# Fitting a helical minibinder to a glycine-rich domain-containing protein-like target

How do you grip a surface where exposed hydrophobic side chains sit among carboxylates and loop backbone? Burying the greasy groups pays, but burying the polar ones costs energy unless they find partners. That was the problem posed by our target, a glycine-rich domain-containing protein-like sequence from the Parcubacteria group.

The target: MAVLSLAPYPDISLARVIPQVVKKNSDWSDEYLERVQEEYRRFLQLCKTYPEHKISAPPAIDELWHAHMLDSVHYMSDCDLYFGYYLHHDPCVSDEVDLEGGNNTLKIYTETYGVEPPDIWVGLMTCANPGQGCGSVPIR

The starting minibinder, 68 residues long: MSERAKRYLKSIALHYKLFKKSDDKSERRWNLYQMRRTVRAAIATSPKKDRPEYRKLKKKIEELEAAE

A model of the two together, with the target as the first chain:
């Protein structure tokens, strides 16, 4: 019966960060922006569901994640309420695509949600949650 | 060119190199599929004036897929 380990969907308000994302990405349609928000919530859900796995953020999600982190008081509060810890962003230190990590993220997505990842989930690189596969302890 | 567009093009280039290197049919198709998905994302997120060039790339990728 049913998947019992899936974290609850994070119904986090992103209204405060959207103007900054739109300003930097004026060519995104309203529909695309809405889908990026939905997939960002899934990114957070995957990070909570699999805290010992490295979940890679595609470029569009990384934009929203950066904007959320810059709204730091609310990001800290959202993290505390949803995760119980601060979700750390490992800075991009490589100009190479992280193919192995990206493919693992796509596999996790498909196994978790039962559908292929939408086209938002492309170009996965080193800007991932810094998990080590297992045993990472969130800093409180 | 935006940092996001650069990441998409780097991803496409990497998948193309792996496609060219591989003798495994499933691996070749997987890399072409990832290229097509990535160029679609580039089209959806780029200025309208830049989209025709991405559509040309998409057409070339589709020709490679058809040949597999």
């Amino acid at each position: 019966m049913a998947v019992l380990s899936l974290a609850p969907y994070p119904d986090i308000s992103l209204a405060r960060v959207i103007p900054q994302v739109v300003k930097k990405n004026s060519d995104w349609s309203d529909e695309y922006l809405e889908r990026v928000q939905e997939e960002y919530r899934r990114f957070l859900q995957l990070c909570k569901t699999y805290p010992e796995h490295k979940i890679s953020a595609p470029p569009a999600i990384d934009e929203l994640w950066h904007a959320h982190m810059l709204d730091s008081v609310h990001y800290m509060s959202d993290c505390d309420l949803y995760f119980g810890y601060y979700l750390h962003h490992d800075p991009c230190v490589s100009d190479e695509v992280d193919l192995e990590g990206g493919n693992n993220t796509l596999k996790i997505y498909t196994e978790t949600y039962g559908v292929e990842p939408p086209d938002i989930w492309v170009g996965l690189m080193t800007c991932a949650n810094p998990g080590q596969g297992c045993g990472s302890v969130p800093i409180r | 060119m935006s940092e996001r567009a650069k990441r998409y093009l780097k991803s496409i280039a990497l998948h193309y190199k792996l496609f060219k290197k591989s003798d495994d049919k499933s691996e070749r198709r997987w890399n072409l599929y990832q290229m097509r998905r990535t160029v679609r994302a580039a089209i959806a997120t780029s200025p309208k004036k830049d989209r025709p060039e991405y559509r040309k790339l998409k057409k070339k990728i589709e020709e490679l897929e058809a040949a597999e």

Everything here was computed, not measured: the complexes were predicted, and effects on binding were judged from their modelled interfaces. A script chose the replacements, applying each set to the baseline, the best design up to then.

## Tyr33Arg

We began on the binder's second helix, where Tyr33 hydrogen-bonded to the target's Glu116. Given Tyr33Arg, predicted binding rose, and this design became the baseline.

Arginine made a salt bridge with Glu116, a plausible source of the gain. Other things moved too: the binder's Arg7 reached the target's Leu124, while Arg37 lost its bond to the target's Trp121 backbone and Arg40 its salt bridge to Asp119.

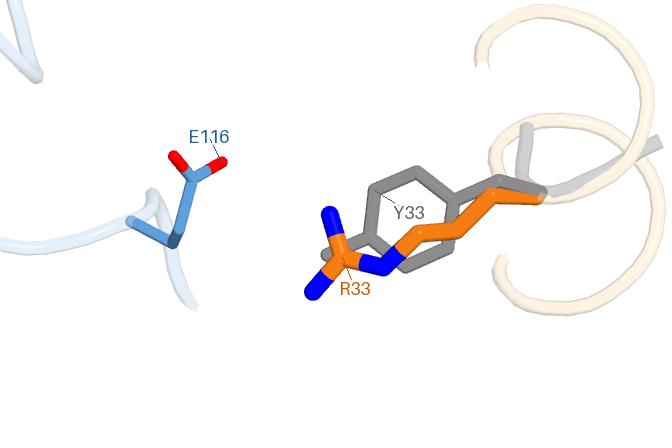
Tyr33Arg beside the target's Glu116, with the old side chain gray, the new one orange and target residues blue. Only one of the repeated predictions is pictured each time, with dashes for its possible hydrogen bonds; only those that persist from model to model count as bonds in the text.

## Tyr8Phe

On the first helix, Tyr8 lay against the target's Pro59, Val122 and Gly123. Given Tyr8Phe, the design was expected to bind far less well than the baseline.

It could not be placed reliably on the target. Only a hydroxyl had gone, which suggested that the group mattered, although no hydrogen bond from it had been seen to explain why.

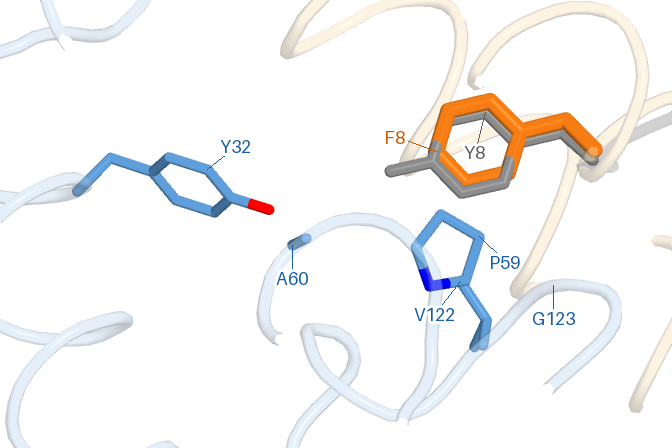
Tyr8Phe with the target's Tyr32, Pro59, Val122 and Gly123.

## Arg4Tyr

The binder's Arg4, one turn earlier, hydrogen-bonded to the target's Asn25 and rested on Trp28 and Pro59. Between the baseline and Arg4Tyr, the better predicted binder was the baseline, by far.

Tyrosine touched Pro59 and Glu63 but let go of Asn25 and Trp28. A rigid ring probably could not reproduce arginine's combination of flexible stem and flat, charged tip.

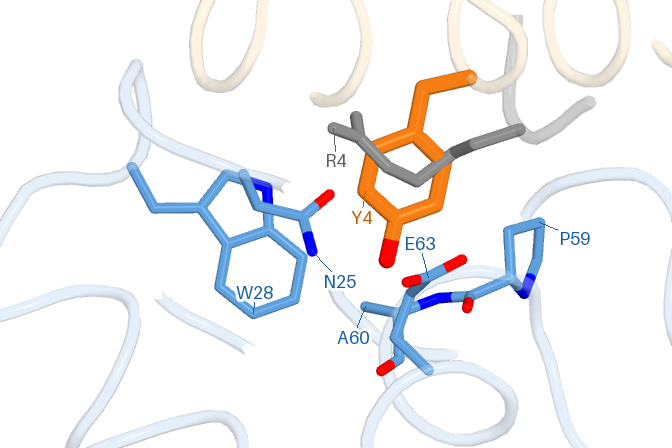
Arg4Tyr with the target's Asn25, Trp28, Pro59 and Glu63.

## Arg7Ala

Also on the first helix, Arg7 paired with the target's Asp62, bonded to the backbone of Ala57 and Leu124, and leaned on Pro59 and Leu124. With Arg7Ala, modelled binding dropped sharply.

Alanine kept the Pro59 contact and a backbone-to-backbone bond with Leu124. Losing the side chain's polar network likely outweighed gains elsewhere, where the binder's Leu14 met Leu124 and its Arg37 met Glu116.

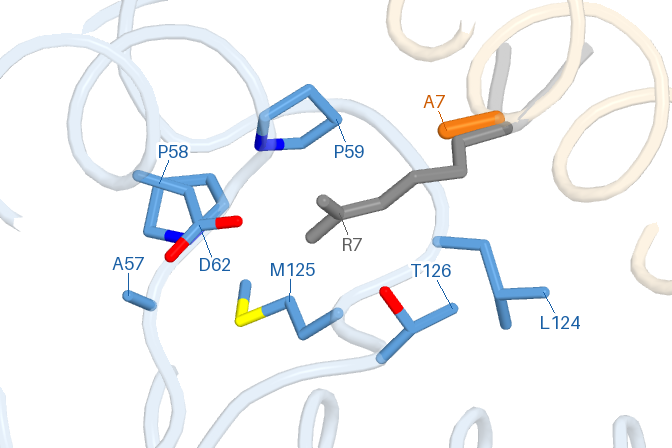
Arg7Ala with the target's Ala57, Pro59, Asp62 and Leu124.

## His15Gln

Further along that helix, His15 sat against the target's Leu99. The His15Gln design was expected to fall short of the baseline in binding.

Glutamine still touched Leu99, so the local contacts offered little explanation. Elsewhere, the binder's Arg7 lost its bond to the target's Ala57 backbone, while Arg37 regained one to Trp121.

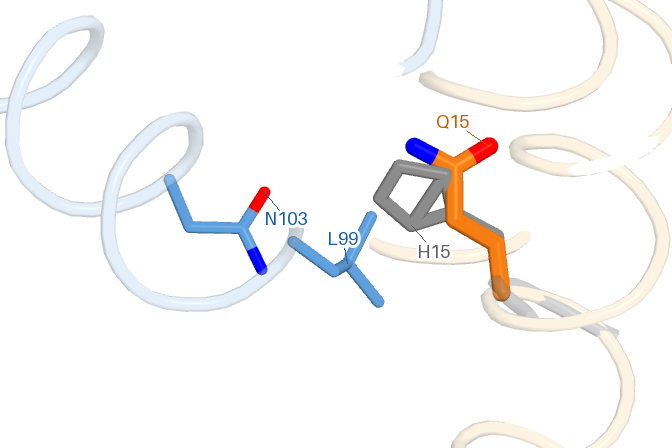
His15Gln with the target's Leu99 and Asn103.

## Tyr8Arg + Ser46Asn + Pro47Lys

These replacements took Tyr8 from its seat on the target's Pro59, Val122 and Gly123, and altered two binder loop residues that only grazed the target's Asp27. Of the two designs, the baseline was much the better predicted binder.

No dependable complex emerged. Putting a charge on that nonpolar patch was a reasonable suspect, but the loop changes could also have contributed.

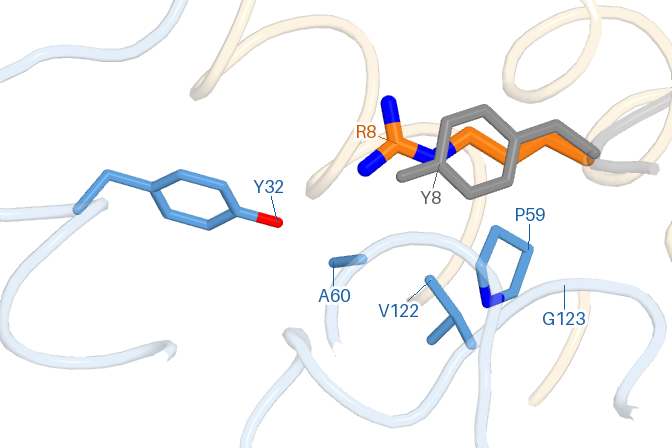
Tyr8Arg with the target's Tyr32, Pro59, Val122 and Gly123.

## Arg4Gln + Lys10Leu + His15Asn

All three lay on the first helix. Arg4 engaged the target's Asn25, Trp28 and Pro59; Lys10 paired with Asp95 and touched Leu124; His15 met Leu99. Given these replacements, predicted binding fell steeply.

The binder's position became uncertain. Removing two positive charges near an acidic surface may have been responsible, though no single replacement could be blamed.

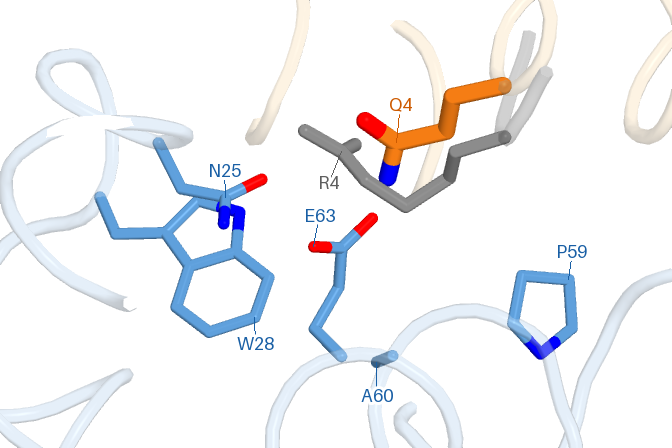
Arg4Gln, with the variant laid onto the earlier design's pose, near the target's Asn25, Trp28, Pro59 and Glu63.

## Ser11Gln

Ser11, on the first helix, nestled against the target's Gly123. Given Ser11Gln, the design was expected to trail the baseline badly in binding.

There was no trustworthy arrangement to inspect. Glycine lets a helix approach closely, so perhaps the longer glutamine had no room.

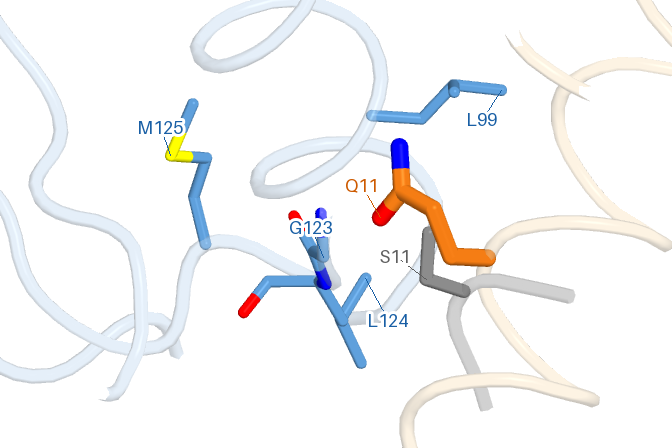
Ser11Gln with the target's Leu99, Gly123, Leu124 and Met125.

## Ser11Asp + Arg33Pro + Arg37Gln

Here Ser11 adjoined the target's Gly123. On the second helix, Arg33 paired with Glu116, while Arg37 bonded to the target's Pro117 and Pro118 backbone and lay on Val122. Between this design and the baseline, predicted binding strongly favored the baseline.

The complex was left unresolved. Possible causes included a carboxylate in tight quarters, a proline disrupting the helix, and the loss of arginine's hydrogen-bond donors.

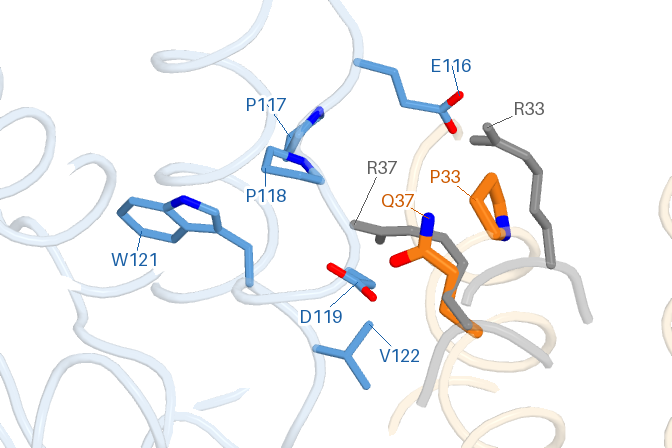
Arg37Gln and Arg33Pro with the target's Glu116, Pro117, Pro118, Asp119 and Val122.

## Arg4Lys + Thr45Lys + Ser46Lys

Arg4 held the target's Asn25, Trp28 and Pro59. Thr45, ending the second helix, rested on the target's Trp28 and Tyr32, and Ser46 skimmed Asp27. With lysine at all three positions, computed binding dropped a long way.

Lys4 kept the Asn25 bond without the packing, Lys45 merely brushed Asp27 and Trp28, and Lys46 stayed marginal. Added charge apparently could not make up for loosened contact with the aromatic rings.

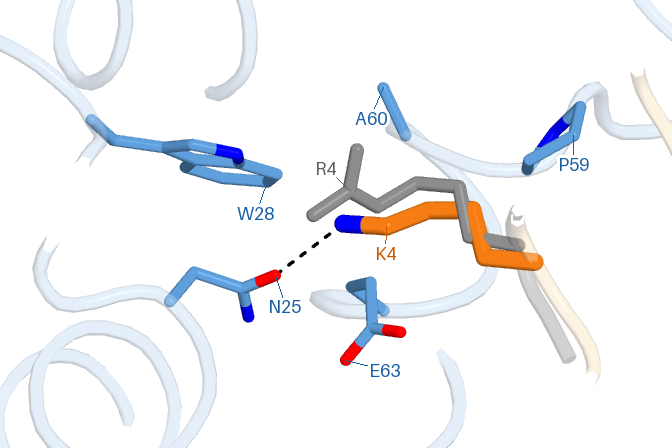
Arg4Lys with the target's Asn25, Trp28, Pro59 and Glu63.

## Lys10Asp

The first helix's Lys10 made a salt bridge with the target's Asp95 and touched Leu124. Given Lys10Asp, the design was expected to bind much more weakly than the baseline.

Aspartate kept the Leu124 contact and lost Asp95. Reversing the charge presumably exchanged attraction for repulsion.

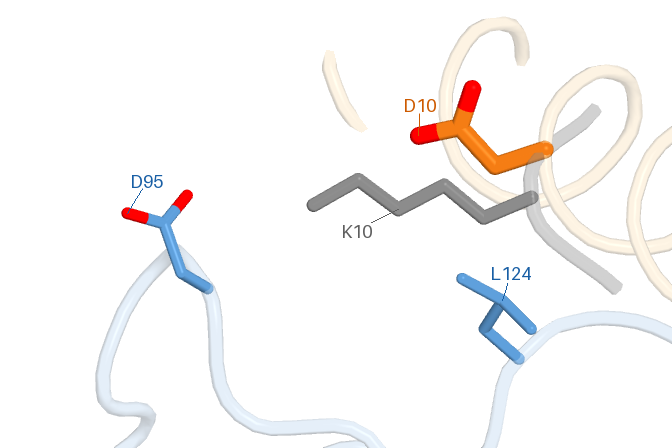
Lys10Asp with the target's Asp95 and Leu124.

## Arg33Tyr + Ala41Glu + Ala44Ile

On the second helix, Arg33 paired with the target's Glu116, Ala41 hardly reached Asp119 and Val122, and Ala44 grazed Asp27. Of the two, the new design was by far the better predicted binder, and it became the baseline.

The restored Tyr33 made no lasting contact. Glu41 hydrogen-bonded to the target's Tyr32 and fitted against that ring, Asp119, Ile120 and Val122, while Ile44 also settled on Tyr32. The binder's Arg37 now lay against Asp119, and Arg40 recovered its salt bridge there. Larger side chains probably filled space the alanines had left empty, though the three replacements had to share the credit.

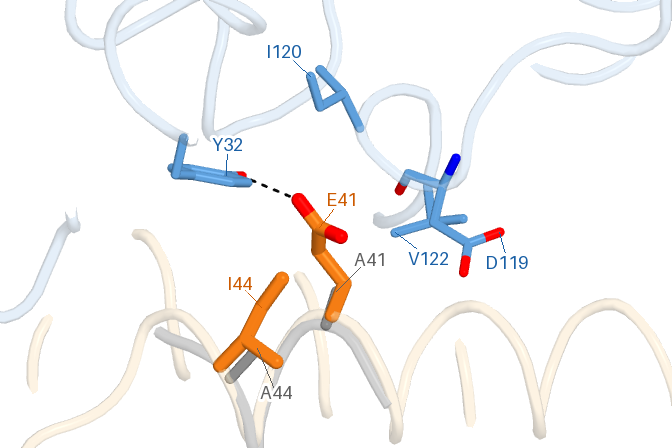
Ala41Glu and Ala44Ile with the target's Tyr32, Asp119, Ile120 and Val122.

## Leu14Ser + Leu18Ile + Pro47Asp

On the first helix, Leu14 covered the target's Leu99 and Leu18 just brushed it; in the loop, Pro47 skimmed the target's Asp27. Given these replacements, predicted binding declined sharply.

Ile18 did meet Leu99, and the binder's Arg37 paired with Glu116. But Ser14 only grazed Val97 and Met125, and Asp47 put a negative charge beside Asp27. Lost hydrophobic cover and repulsion may both have counted.

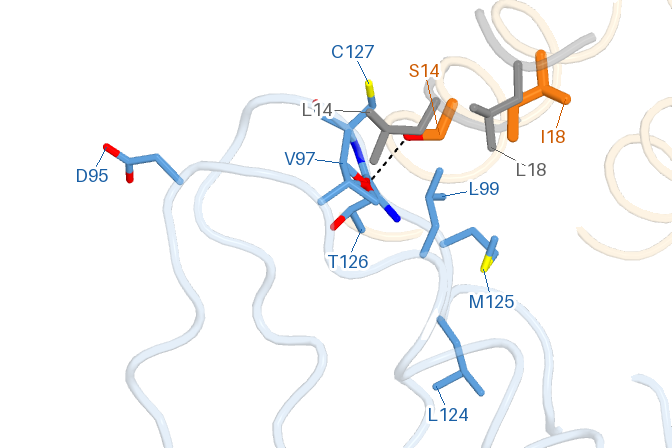
Leu14Ser and Leu18Ile with the target's Val97, Leu99, Leu124 and Met125.

## Tyr8Leu + Gln34Arg + Arg51Gln

Tyr8 lay on the target's Pro59 and Val122. Gln34, on the second helix, and Arg51, on the third, scarcely reached the target's Leu106 and Asp27, respectively. This design was expected to fall far below the baseline in binding.

No credible placement was found. Every design lacking Tyr8 had ended that way, which pointed to the tyrosine without clearing the other replacements.

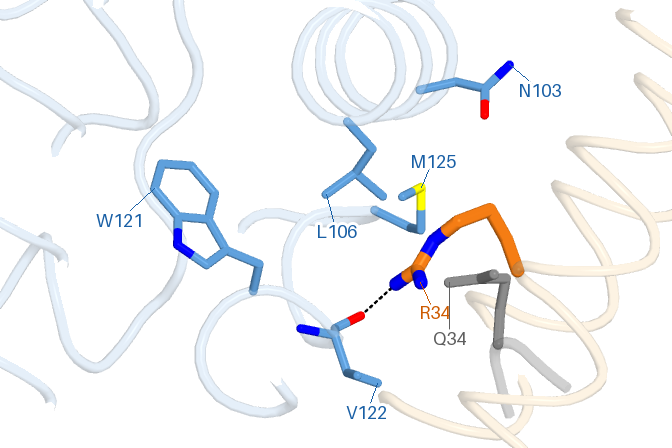
Gln34Arg with the target's Asn103, Leu106, Trp121 and Val122.

## Thr38Ile

Thr38, on the second helix, sat against the target's Val122. Between the baseline and Thr38Ile, the baseline was the better predicted binder by a wide margin.

Isoleucine still met Val122, and the binder's Ser11 picked up Leu124, so the contacts did not explain the loss. Extra bulk or the missing hydroxyl might have mattered.

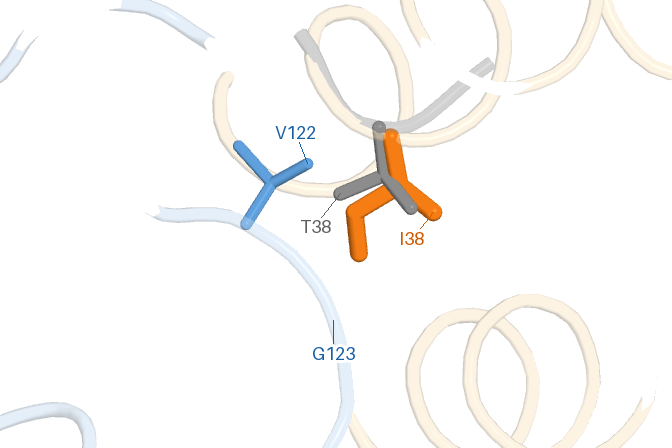
Thr38Ile with the target's Val122 and Gly123.

## Arg40Val

Arg40, on the same helix, formed a salt bridge with the target's Asp119. With Arg40Val, modelled binding went down.

Valine found no stable partner, and the binder's Glu41 slipped off Asp119, although Arg37 paired with Glu116. Arg40 may have helped offset the neighboring negative charges of Glu41 and Asp119.

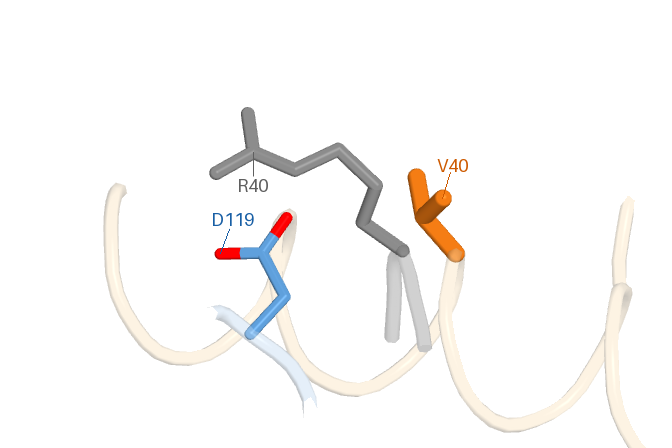
Arg40Val with the target's Asp119.

## What this target wanted from a binder

The best design came from Arg33Tyr + Ala41Glu + Ala44Ile. With Tyr33 restored, it differed from the start only by Ala41Glu + Ala44Ile. Its interface was modelled confidently, and its predicted binding was far better than the start's.

Its sequence: MSERAKRYLKSIALHYKLFKKSDDKSERRWNLYQMRRTVREAIITSPKKDRPEYRKLKKKIEELEAAE

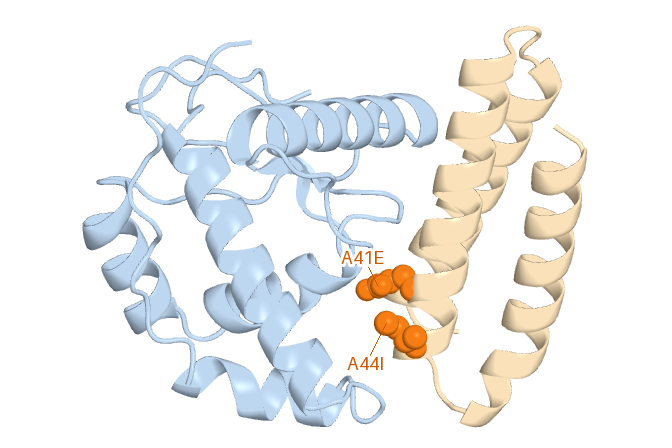
The final complex, with the target pale blue, the binder pale orange and the side chains that differ from the start as orange spheres.

On the binder's first helix, the predictions favored positive side chains facing the target's acids: Arg4 at Glu63, Arg7 at Asp62 and Lys10 at Asp95. The arginines also supplied packing and hydrogen bonds. Between and beyond them, the models preferred Tyr8 on the target's Pro59 and Val122, a small Ser11, a hydrophobic Leu14 over the target's Leu99, and histidine over glutamine at position 15.

On the second helix, they favored Arg37 and Arg40 around the target's Asp119 loop, Thr38 against its Val122, and Glu41, Ile44 and Thr45 around its Tyr32. Arginine at position 33 helped early but was dispensable in that combination. Support for Leu14, Arg37, Glu41, Ile44 and Thr45 came from contacts and grouped replacements, so their individual worth remained uncertain.

The predictions argued against stripping those positive charges, placing acids beside the target's Asp27 or Asp95, enlarging the binder's Ser11 or Thr38, and treating phenylalanine as equivalent to Tyr8. They favored keeping these close fits intact and adding bulk where small side chains fell short of the target.